# Designing a helical minibinder against ribosome-binding factor A

The surface covered on ribosome-binding factor A, from a Dadabacteria bacterium, had three parts. A helix near the target's N-terminus offered a mix of charged and nonpolar side chains, a neighbouring strand and loop exposed backbone groups for hydrogen bonding, and a helical stretch near the C-terminus presented leucines and isoleucines. The binder was a 67-residue protein of three helices. Helix 1 ran across all three parts, helix 2 lay against the N-terminal helix, and helix 3 reached the C-terminal stretch.

Target sequence: MSHSYKRSARISDLLIKEISEMLVRGKIKDPRVSSASITAVRVTDDMGYAKVFFTSFDERSDTQEMLEGLKNATGYIKSTLSKRLRIKKIPNIEFEYDDLVEKGGRIDELIKDLSDEQA

Starting binder sequence: DDEEKRYLWALFQIFLKRRVKRERRRNGDGDTDDFLDYVVDALNEFYENARDMSLEELLRRIKEFLQ

Structure prediction before any mutation:
């Protein structure tokens, strides 16, 4: 059945969408997180813990400052999630930097190649 | 492939943030609720569809949305 996947995977999908929406709408006012994008969420099987991965495309951004801003916003994030998701327990949230952009040279070249091929 | 799609997902979020900031500067008075709903729908659609789409299709969708 299409809805028989793990509960933790379902919650991970909900968390990545809801947290990303908060950032896109600008609901998190801390300027330290203004460049942050959520790349992935992993929730433990017991639903007690969620690791939320973030990155930034702004070369001037400071990873530690972004992490501190996200930590400062965690109370707001959990409160908003509790209201919108109506689940019994919001996992404990911990943010972790995803070095995806440092590796992004491959994707940048791929983007240029795809544009050239389609042109 | 999974890494590239995570990259595009993160990049799309930034473009959407820029669109929201630009729209708020234009309309100043906070009548942007319909636009924000449109943006959030695009964000969620991108996330839901990315698993089944090629990188080329995802790139095309980003470019079309930004025009």
């Amino acid at each position: 059945m299409s809805h028989s996947y793990k509960r933790s995977a379902r919650i991970s999908d909900l968390l990545i969408k809801e947290i990303s929406e908060m950032l896109v709408r600008g609901k998190i006012k801390d300027p330290r997180v203004s460049s942050a994008s959520i790349t992935a969420v992993r929730v433990t099987d017991d639903m007690g813990y969620a690791k939320v991965f973030f990155t930034s495309f702004d070369e001037r951004s400071d990873t530690q400052e972004m992490l501190e801003g996200l930590k400062n916003a965690t109370g707001y994030i959990k409160s908003t999630l509790s209201k919108r998701l109506r689940i019994k327990k919001i996992p404990n949230i911990e943010f972790e930097y995803d070095d995806l952009v440092e590796k992004g040279g491959r994707i940048d070249e791929l983007i240029k190649d795809l544009s050239d091929e389609q042109a | 492939d999974d890494e590239e799609k995570r990259y595009l997902w993160a990049l799309f979020q930034i473009f959407l943030k820029r669109r929201v900031k630009r729209e708020r500067r234009r309309n100043g008075d906070g009548d942007t609720d319909d636009f924000l709903d449109y943006v959030v729908d695009a964000l969620n659609e991108f996330y839901e569809n990315a698993r089944d789409m090629s990188l080329e299709e995802l790139l095309r969708r980003i470019k079309e949305f930004l025009q």

No assay was run: every structure and every binding outcome here came from computational prediction. Each step applied one or more mutations to the incumbent, the best design up to that point, and was compared with it. Mutations always refer to the binder.

## Polar contacts of the three helices

The first step, K63E in helix 3, left predicted affinity essentially unchanged. The lysine had formed a hydrogen bond with target S115, whereas the glutamate found no lasting partner. A bond made by a flexible side chain at the edge of an interface competes with water, which may be why this one was worth so little. The starting design remained the incumbent.

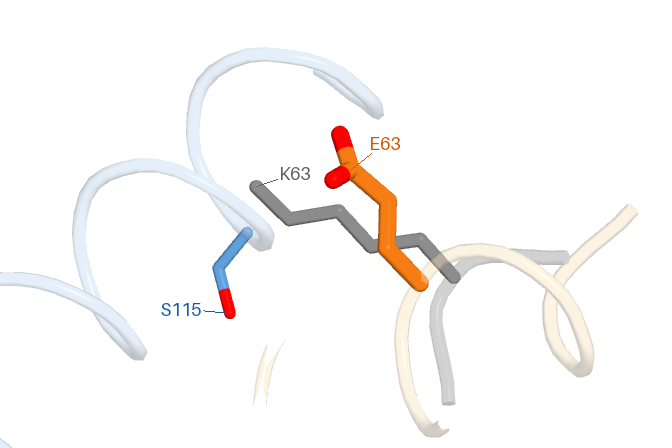
K63E beside target S115, with the old side chain in gray, the new one in orange and target residues in blue. Dashes in these pictures mark polar contacts in a single prediction; the description keeps to bonds found in a majority of the models.

With D37S in helix 2, predicted affinity again held level. The aspartate had paired with target R25, and the serine made no persistent contact. Elsewhere, binder Y7 and L11 gained packing against target I111, and binder Q13 against target S20. Either the salt bridge contributed little or these gains offset its loss. The mutation was not kept.

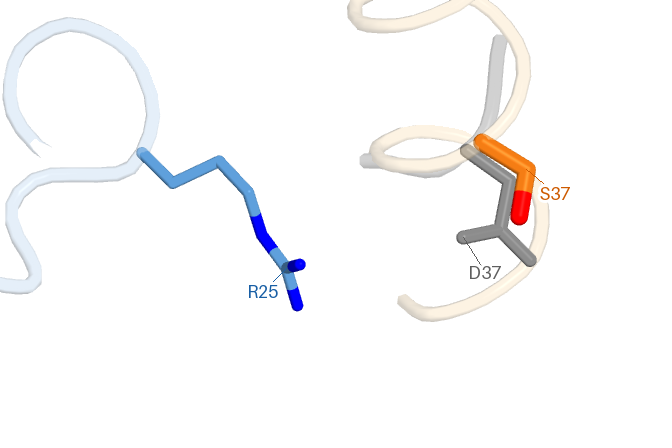
D37S and target R25.

Q13E, in the middle of helix 1, made predicted affinity fall. The glutamine had hydrogen-bonded to target S20 and the backbone of target I38 while resting against target S37. The glutamate kept all of this, so lost contacts did not explain the result. One possible cause was the cost of partly burying a charge where a neutral amide, able to donate as well as accept hydrogen bonds, had sat. Binder R6 also came close to the like charge of target R42. Glutamine stayed.

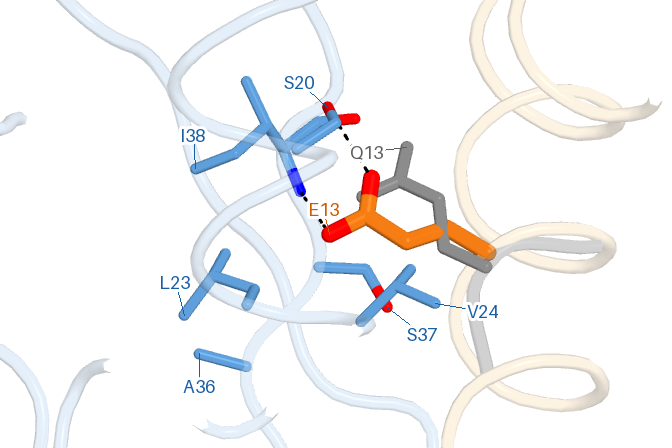
Q13E among target S20, L23, V24, A36, S37 and I38.

## Nonpolar patches and the target's strand

Predicted affinity decreased with L59D in helix 3. The leucine had lain against target I111 and L114, and the aspartate engaged neither. Binder F15 picked up a contact with target L114, but binder W9 lost its packing on target S20 and T39. A carboxylate is costly to strip of water, so it was probably a poor neighbour for this greasy patch. The incumbent was retained.

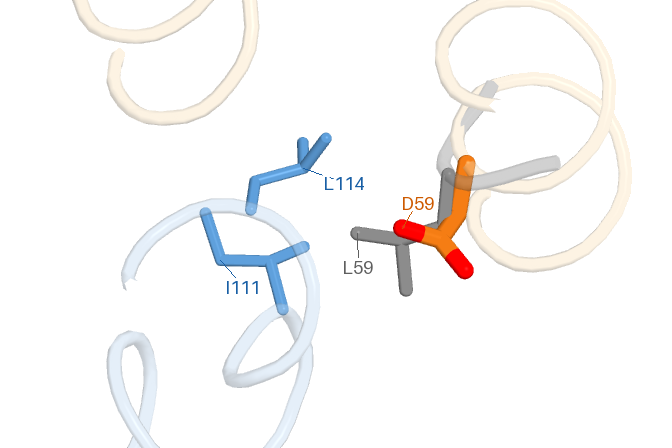
L59D facing target I111 and L114.

The next step combined E3K, A10S and I14V in helix 1, and predicted affinity barely moved. Despite the reversed charge, binder K3 touched target L100 as the glutamate had. Binder S10 preserved the alanine's backbone hydrogen bond to target S37 and its packing on target F57. The shorter valine at position 14 still reached target F57, though no longer target S35. The main contacts thus survived, but the set was not adopted.

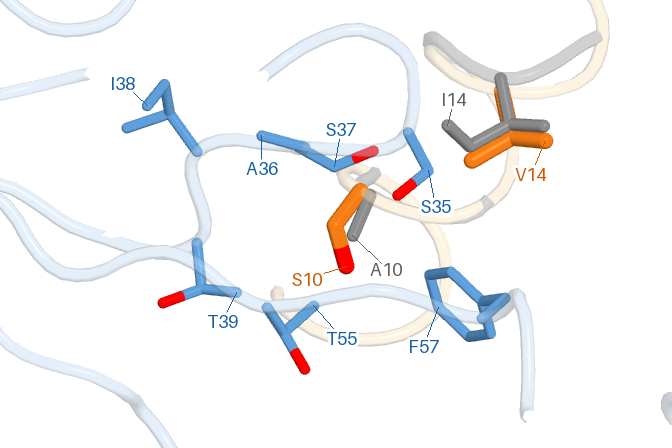
A10S and I14V near target S35, S37, T39, T55 and F57.

E4R, A10V and E48M together sent predicted affinity down sharply. Binder E4 had rested on target I107, while the arginine sat near the positive charge of target R106. At position 10, valine pressed against target T39, T55 and F57, and the backbone hydrogen bond to target S37 disappeared. In helix 2, methionine gave up the salt bridge from binder E48 to target K17. Since alanine and serine had both kept the backbone bond, the branched valine may have held the helix off the strand. Each mutation had a plausible cost, however, and this step could not separate them. All were discarded.

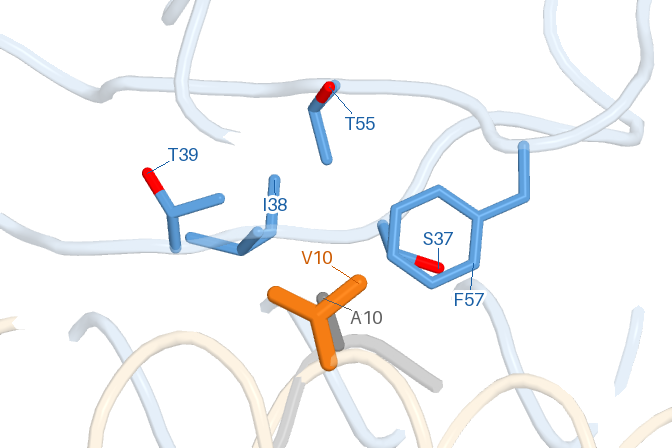
A10V against target S37, I38, T39, T55 and F57.

For L11N, L16F and L55K, predicted affinity fell steeply. Asparagine at position 11 still met target F57, but offered the aromatic ring a polar group in place of a leucine. Phenylalanine at position 16 lost the leucine's contact with target V24, and lysine at position 55 in helix 3 lost a faint one with target L110. Binder Y7 also gave up its hydrogen bond to target D108, and binder L43 and L59 shed some packing. This spread suggested a disturbed fit, with no single mutation identifiable as the cause. The starting design stayed in place.

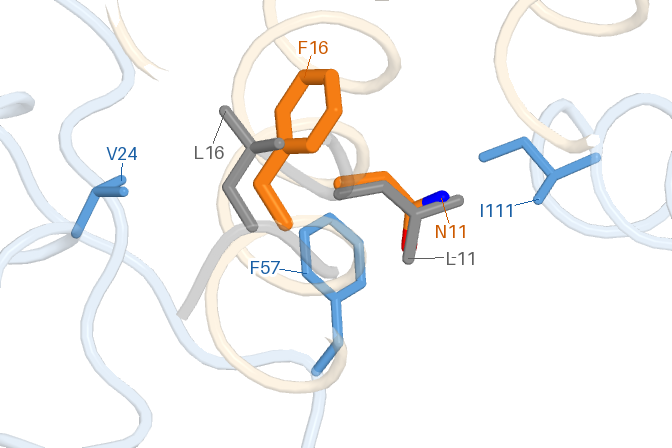
L11N and L16F with target V24, F57 and I111.

When L16A was tried alone, predicted affinity rose. The alanine touched target V24 just as the leucine had, so the contacts offered no direct explanation. A methyl group may have been all this site needed, and alanine also favors a helical backbone. A preference for something small would fit the phenylalanine's loss of contact in the previous step. The L16A design became the incumbent.

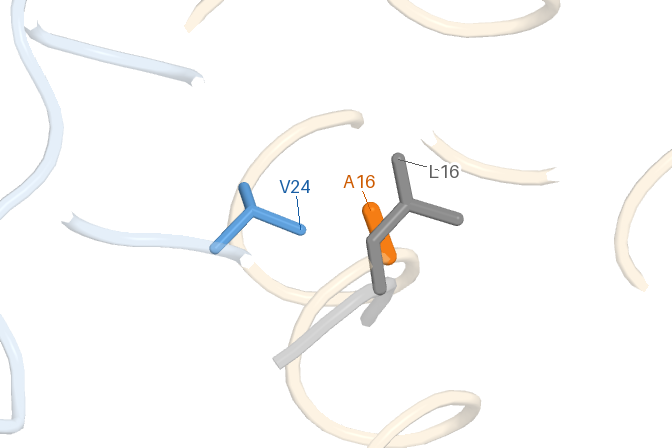
L16A next to target V24.

## Helices 1 and 2 along the target's helices

E4Q, Q13E and L66F brought a large decrease in predicted affinity. In the incumbent, binder E4 formed a salt bridge with target R106 and touched target I107, and the glutamine did neither. Binder E13 again kept the hydrogen bonds to target S20 and I38, while position 66 in helix 3 had no regular target contact before or after. The salt bridge between binder R51 and target D13 was lost, and a new one joined binder D2 to target R42. Q13E had been unfavorable alone and probably contributed, but the other mutations' share was unknown. None was carried forward.

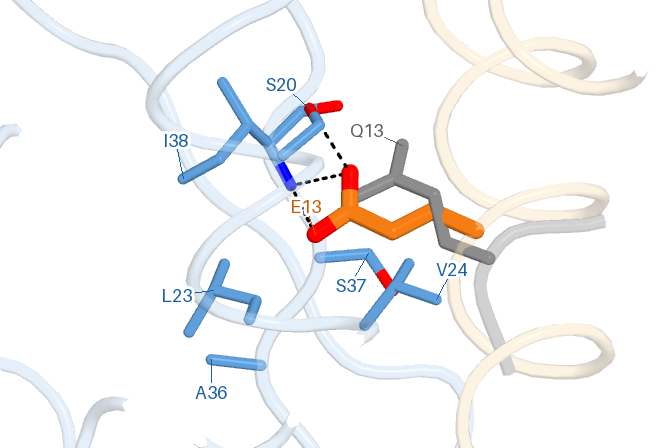
Q13E with target S20, L23, V24, A36, S37 and I38.

Predicted affinity was about the same after Y7A, E48D and R51Q. Binder Y7 had spread over target F57, L100, V101, I107 and I111 and hydrogen-bonded to target D108, whereas alanine reached only L100 and I107. In helix 2, binder D48 maintained the salt bridge to target K17, and binder Q51 let go of target D13. Small packing shifts around binder positions 4, 6 and 8 may have compensated. Even so, a well-connected side chain had proved replaceable in this combination. The incumbent did not change.

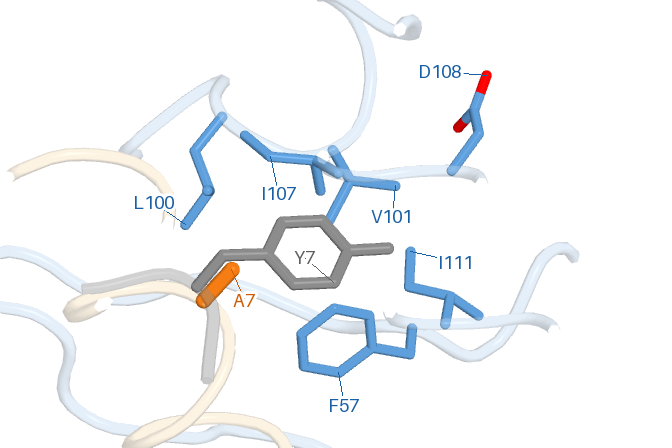
Y7A over target F57, L100, V101, I107, D108 and I111.

L36A in helix 2 made no appreciable difference to predicted affinity. The leucine had leaned on target R25, which the alanine only grazed, and binder K17 lost its hydrogen bond to the backbone of target A36. Packing against a mobile surface arginine apparently added little, and the mutation was set aside.

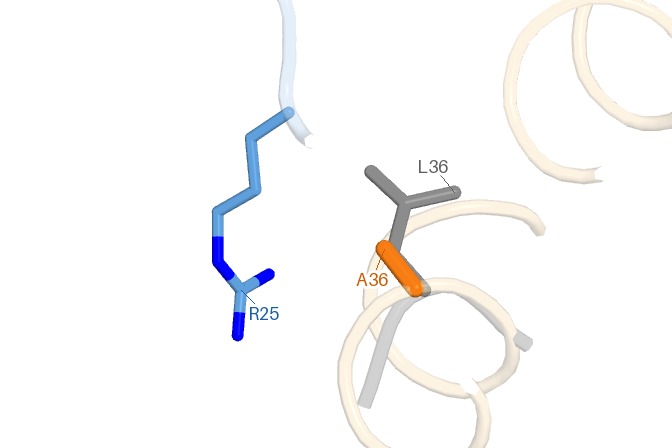
L36A alongside target R25.

E48M, this time on its own, lowered predicted affinity. The glutamate's salt bridge to target K17 gave way to a marginal touch from the methionine. Aspartate had kept that bridge in a step with no net change, so the negative charge seemed to matter more than side-chain length. The result also suggested that E48M had contributed to the earlier drop with E4R and A10V. Glutamate was retained.

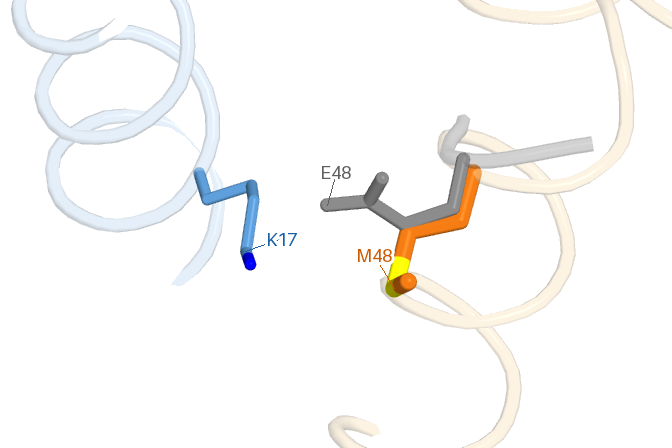
E48M opposite target K17.

With W9Y, D33E and A50M, predicted affinity increased. In helix 1, binder W9 had packed on target I16, S20 and T39 and hydrogen-bonded to the backbone of target I38. The smaller tyrosine kept the contact with I16 and hydrogen-bonded to S20 instead. In helix 2, binder D33 had lacked a stable partner, but the longer glutamate reached target R25 to form a salt bridge. Position 50 stayed clear of the target as either alanine or methionine. The new polar contacts were plausible sources of the gain, although no mutation was tested separately. All three joined L16A in the new incumbent.

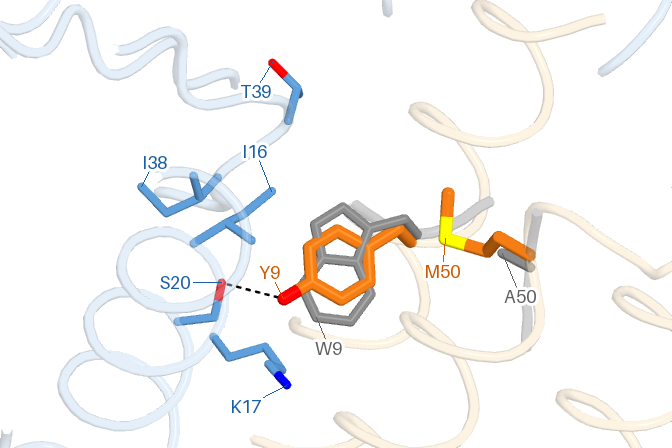
W9Y and A50M with target I16, K17, S20, I38 and T39.

## The C-terminal stretch and the backbone near the strand

E3D, E48D and L59A left predicted affinity roughly where it was. Binder D3 still touched target L100 but lacked the glutamate's salt bridge to target K103, and binder D48 again paired with target K17. Binder L59, which in this incumbent lay against target L110 and L114, became an alanine that just brushed I111 and L114. This tolerance suggested that the trouble with L59D had been the added charge more than the lost bulk. The set was not kept.

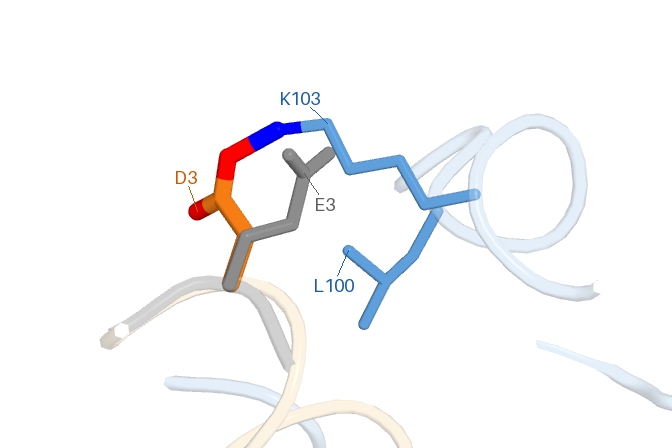
E3D near target L100 and K103.

K17R, L59A and K63L also produced no clear change in predicted affinity. In helix 1, binder K17 had packed on target L23 and V24 and hydrogen-bonded to the backbone of target S34 and A36. Arginine preserved these contacts and added backbone bonds to target L23 and V33. Binder A59 kept only target L110, while leucine at position 63 settled against target L114, which the lysine had scarcely reached, and S115. The gains may have been small or balanced by losses, and the incumbent stood.

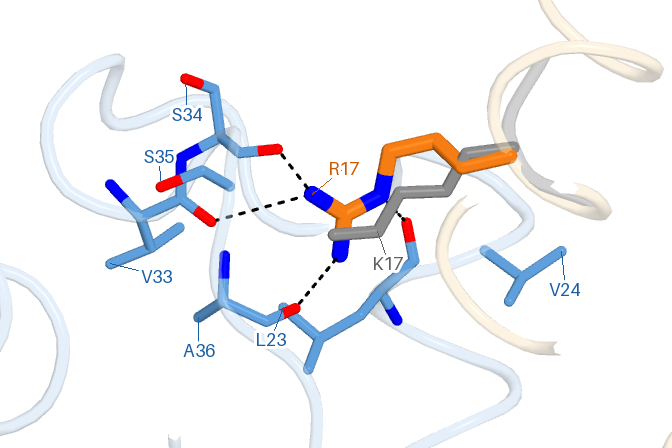
K17R among target L23, V24, V33, S34, S35 and A36.

Predicted affinity stayed flat with I62M in helix 3. The isoleucine had made no sustained target contact, and the methionine only skimmed target L114. Binder L59 lost its packing on that same residue as binder L11 gained a contact with target I111, so contacts seemed merely to have been redistributed. The mutation was dropped.

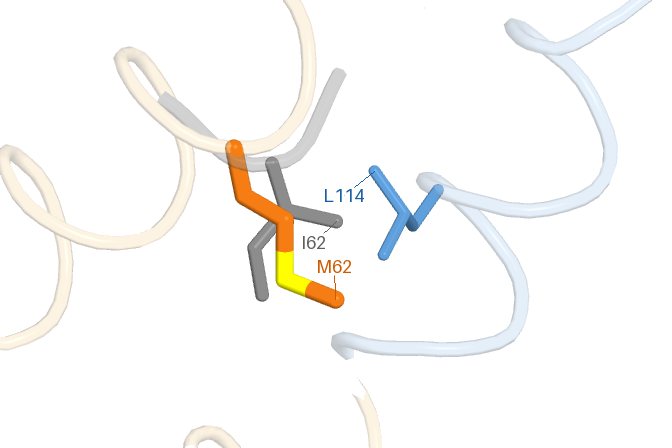
I62M beside target L114.

## The interface as a whole

The best design overall carried W9Y, L16A, D33E and A50M. Its predicted affinity was higher than that of the starting design, and its interface was modelled with confidence.

Final binder sequence: DDEEKRYLYALFQIFAKRRVKRERRRNGDGDTEDFLDYVVDALNEFYENMRDMSLEELLRRIKEFLQ

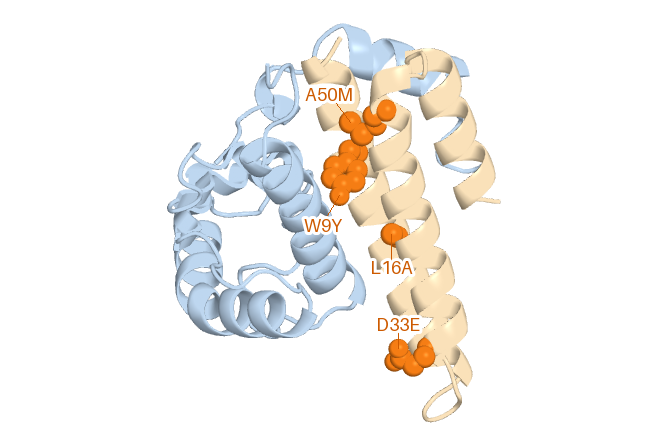
The final complex, with the target in pale blue, the binder in pale orange and the side chains that differ from the start as orange spheres.

The predictions favored an interface centred on binder helix 1. Position 13 preferred neutral glutamine to glutamate for bonding with target S20 and I38. Position 10 suited a small residue, alanine or serine, that left room for the backbone bond to target S37, and position 16 did best with alanine against target V24. Lysine or arginine at position 17 could bond to the backbone of target S34 and A36. Tyrosine at position 9 was favored as part of a group, while binder L11 and I14 supplied nonpolar cover for target F57.

On helix 2, the predictions favored an acid at position 48, opposite target K17, and possibly a glutamate at position 33 to reach target R25. On helix 3, position 59 accepted leucine or alanine against the target's C-terminal leucines. Binder positions 3, 7, 36, 37, 62 and 63 tolerated the changes tried.

The clearest things to avoid, by these predictions, were a negative charge at binder position 13 or 59 and the loss of one at position 48. Valine at 10, phenylalanine at 16, asparagine at 11, lysine at 55 and removal of the acid at 4 also deserved caution, though each appeared only alongside other mutations.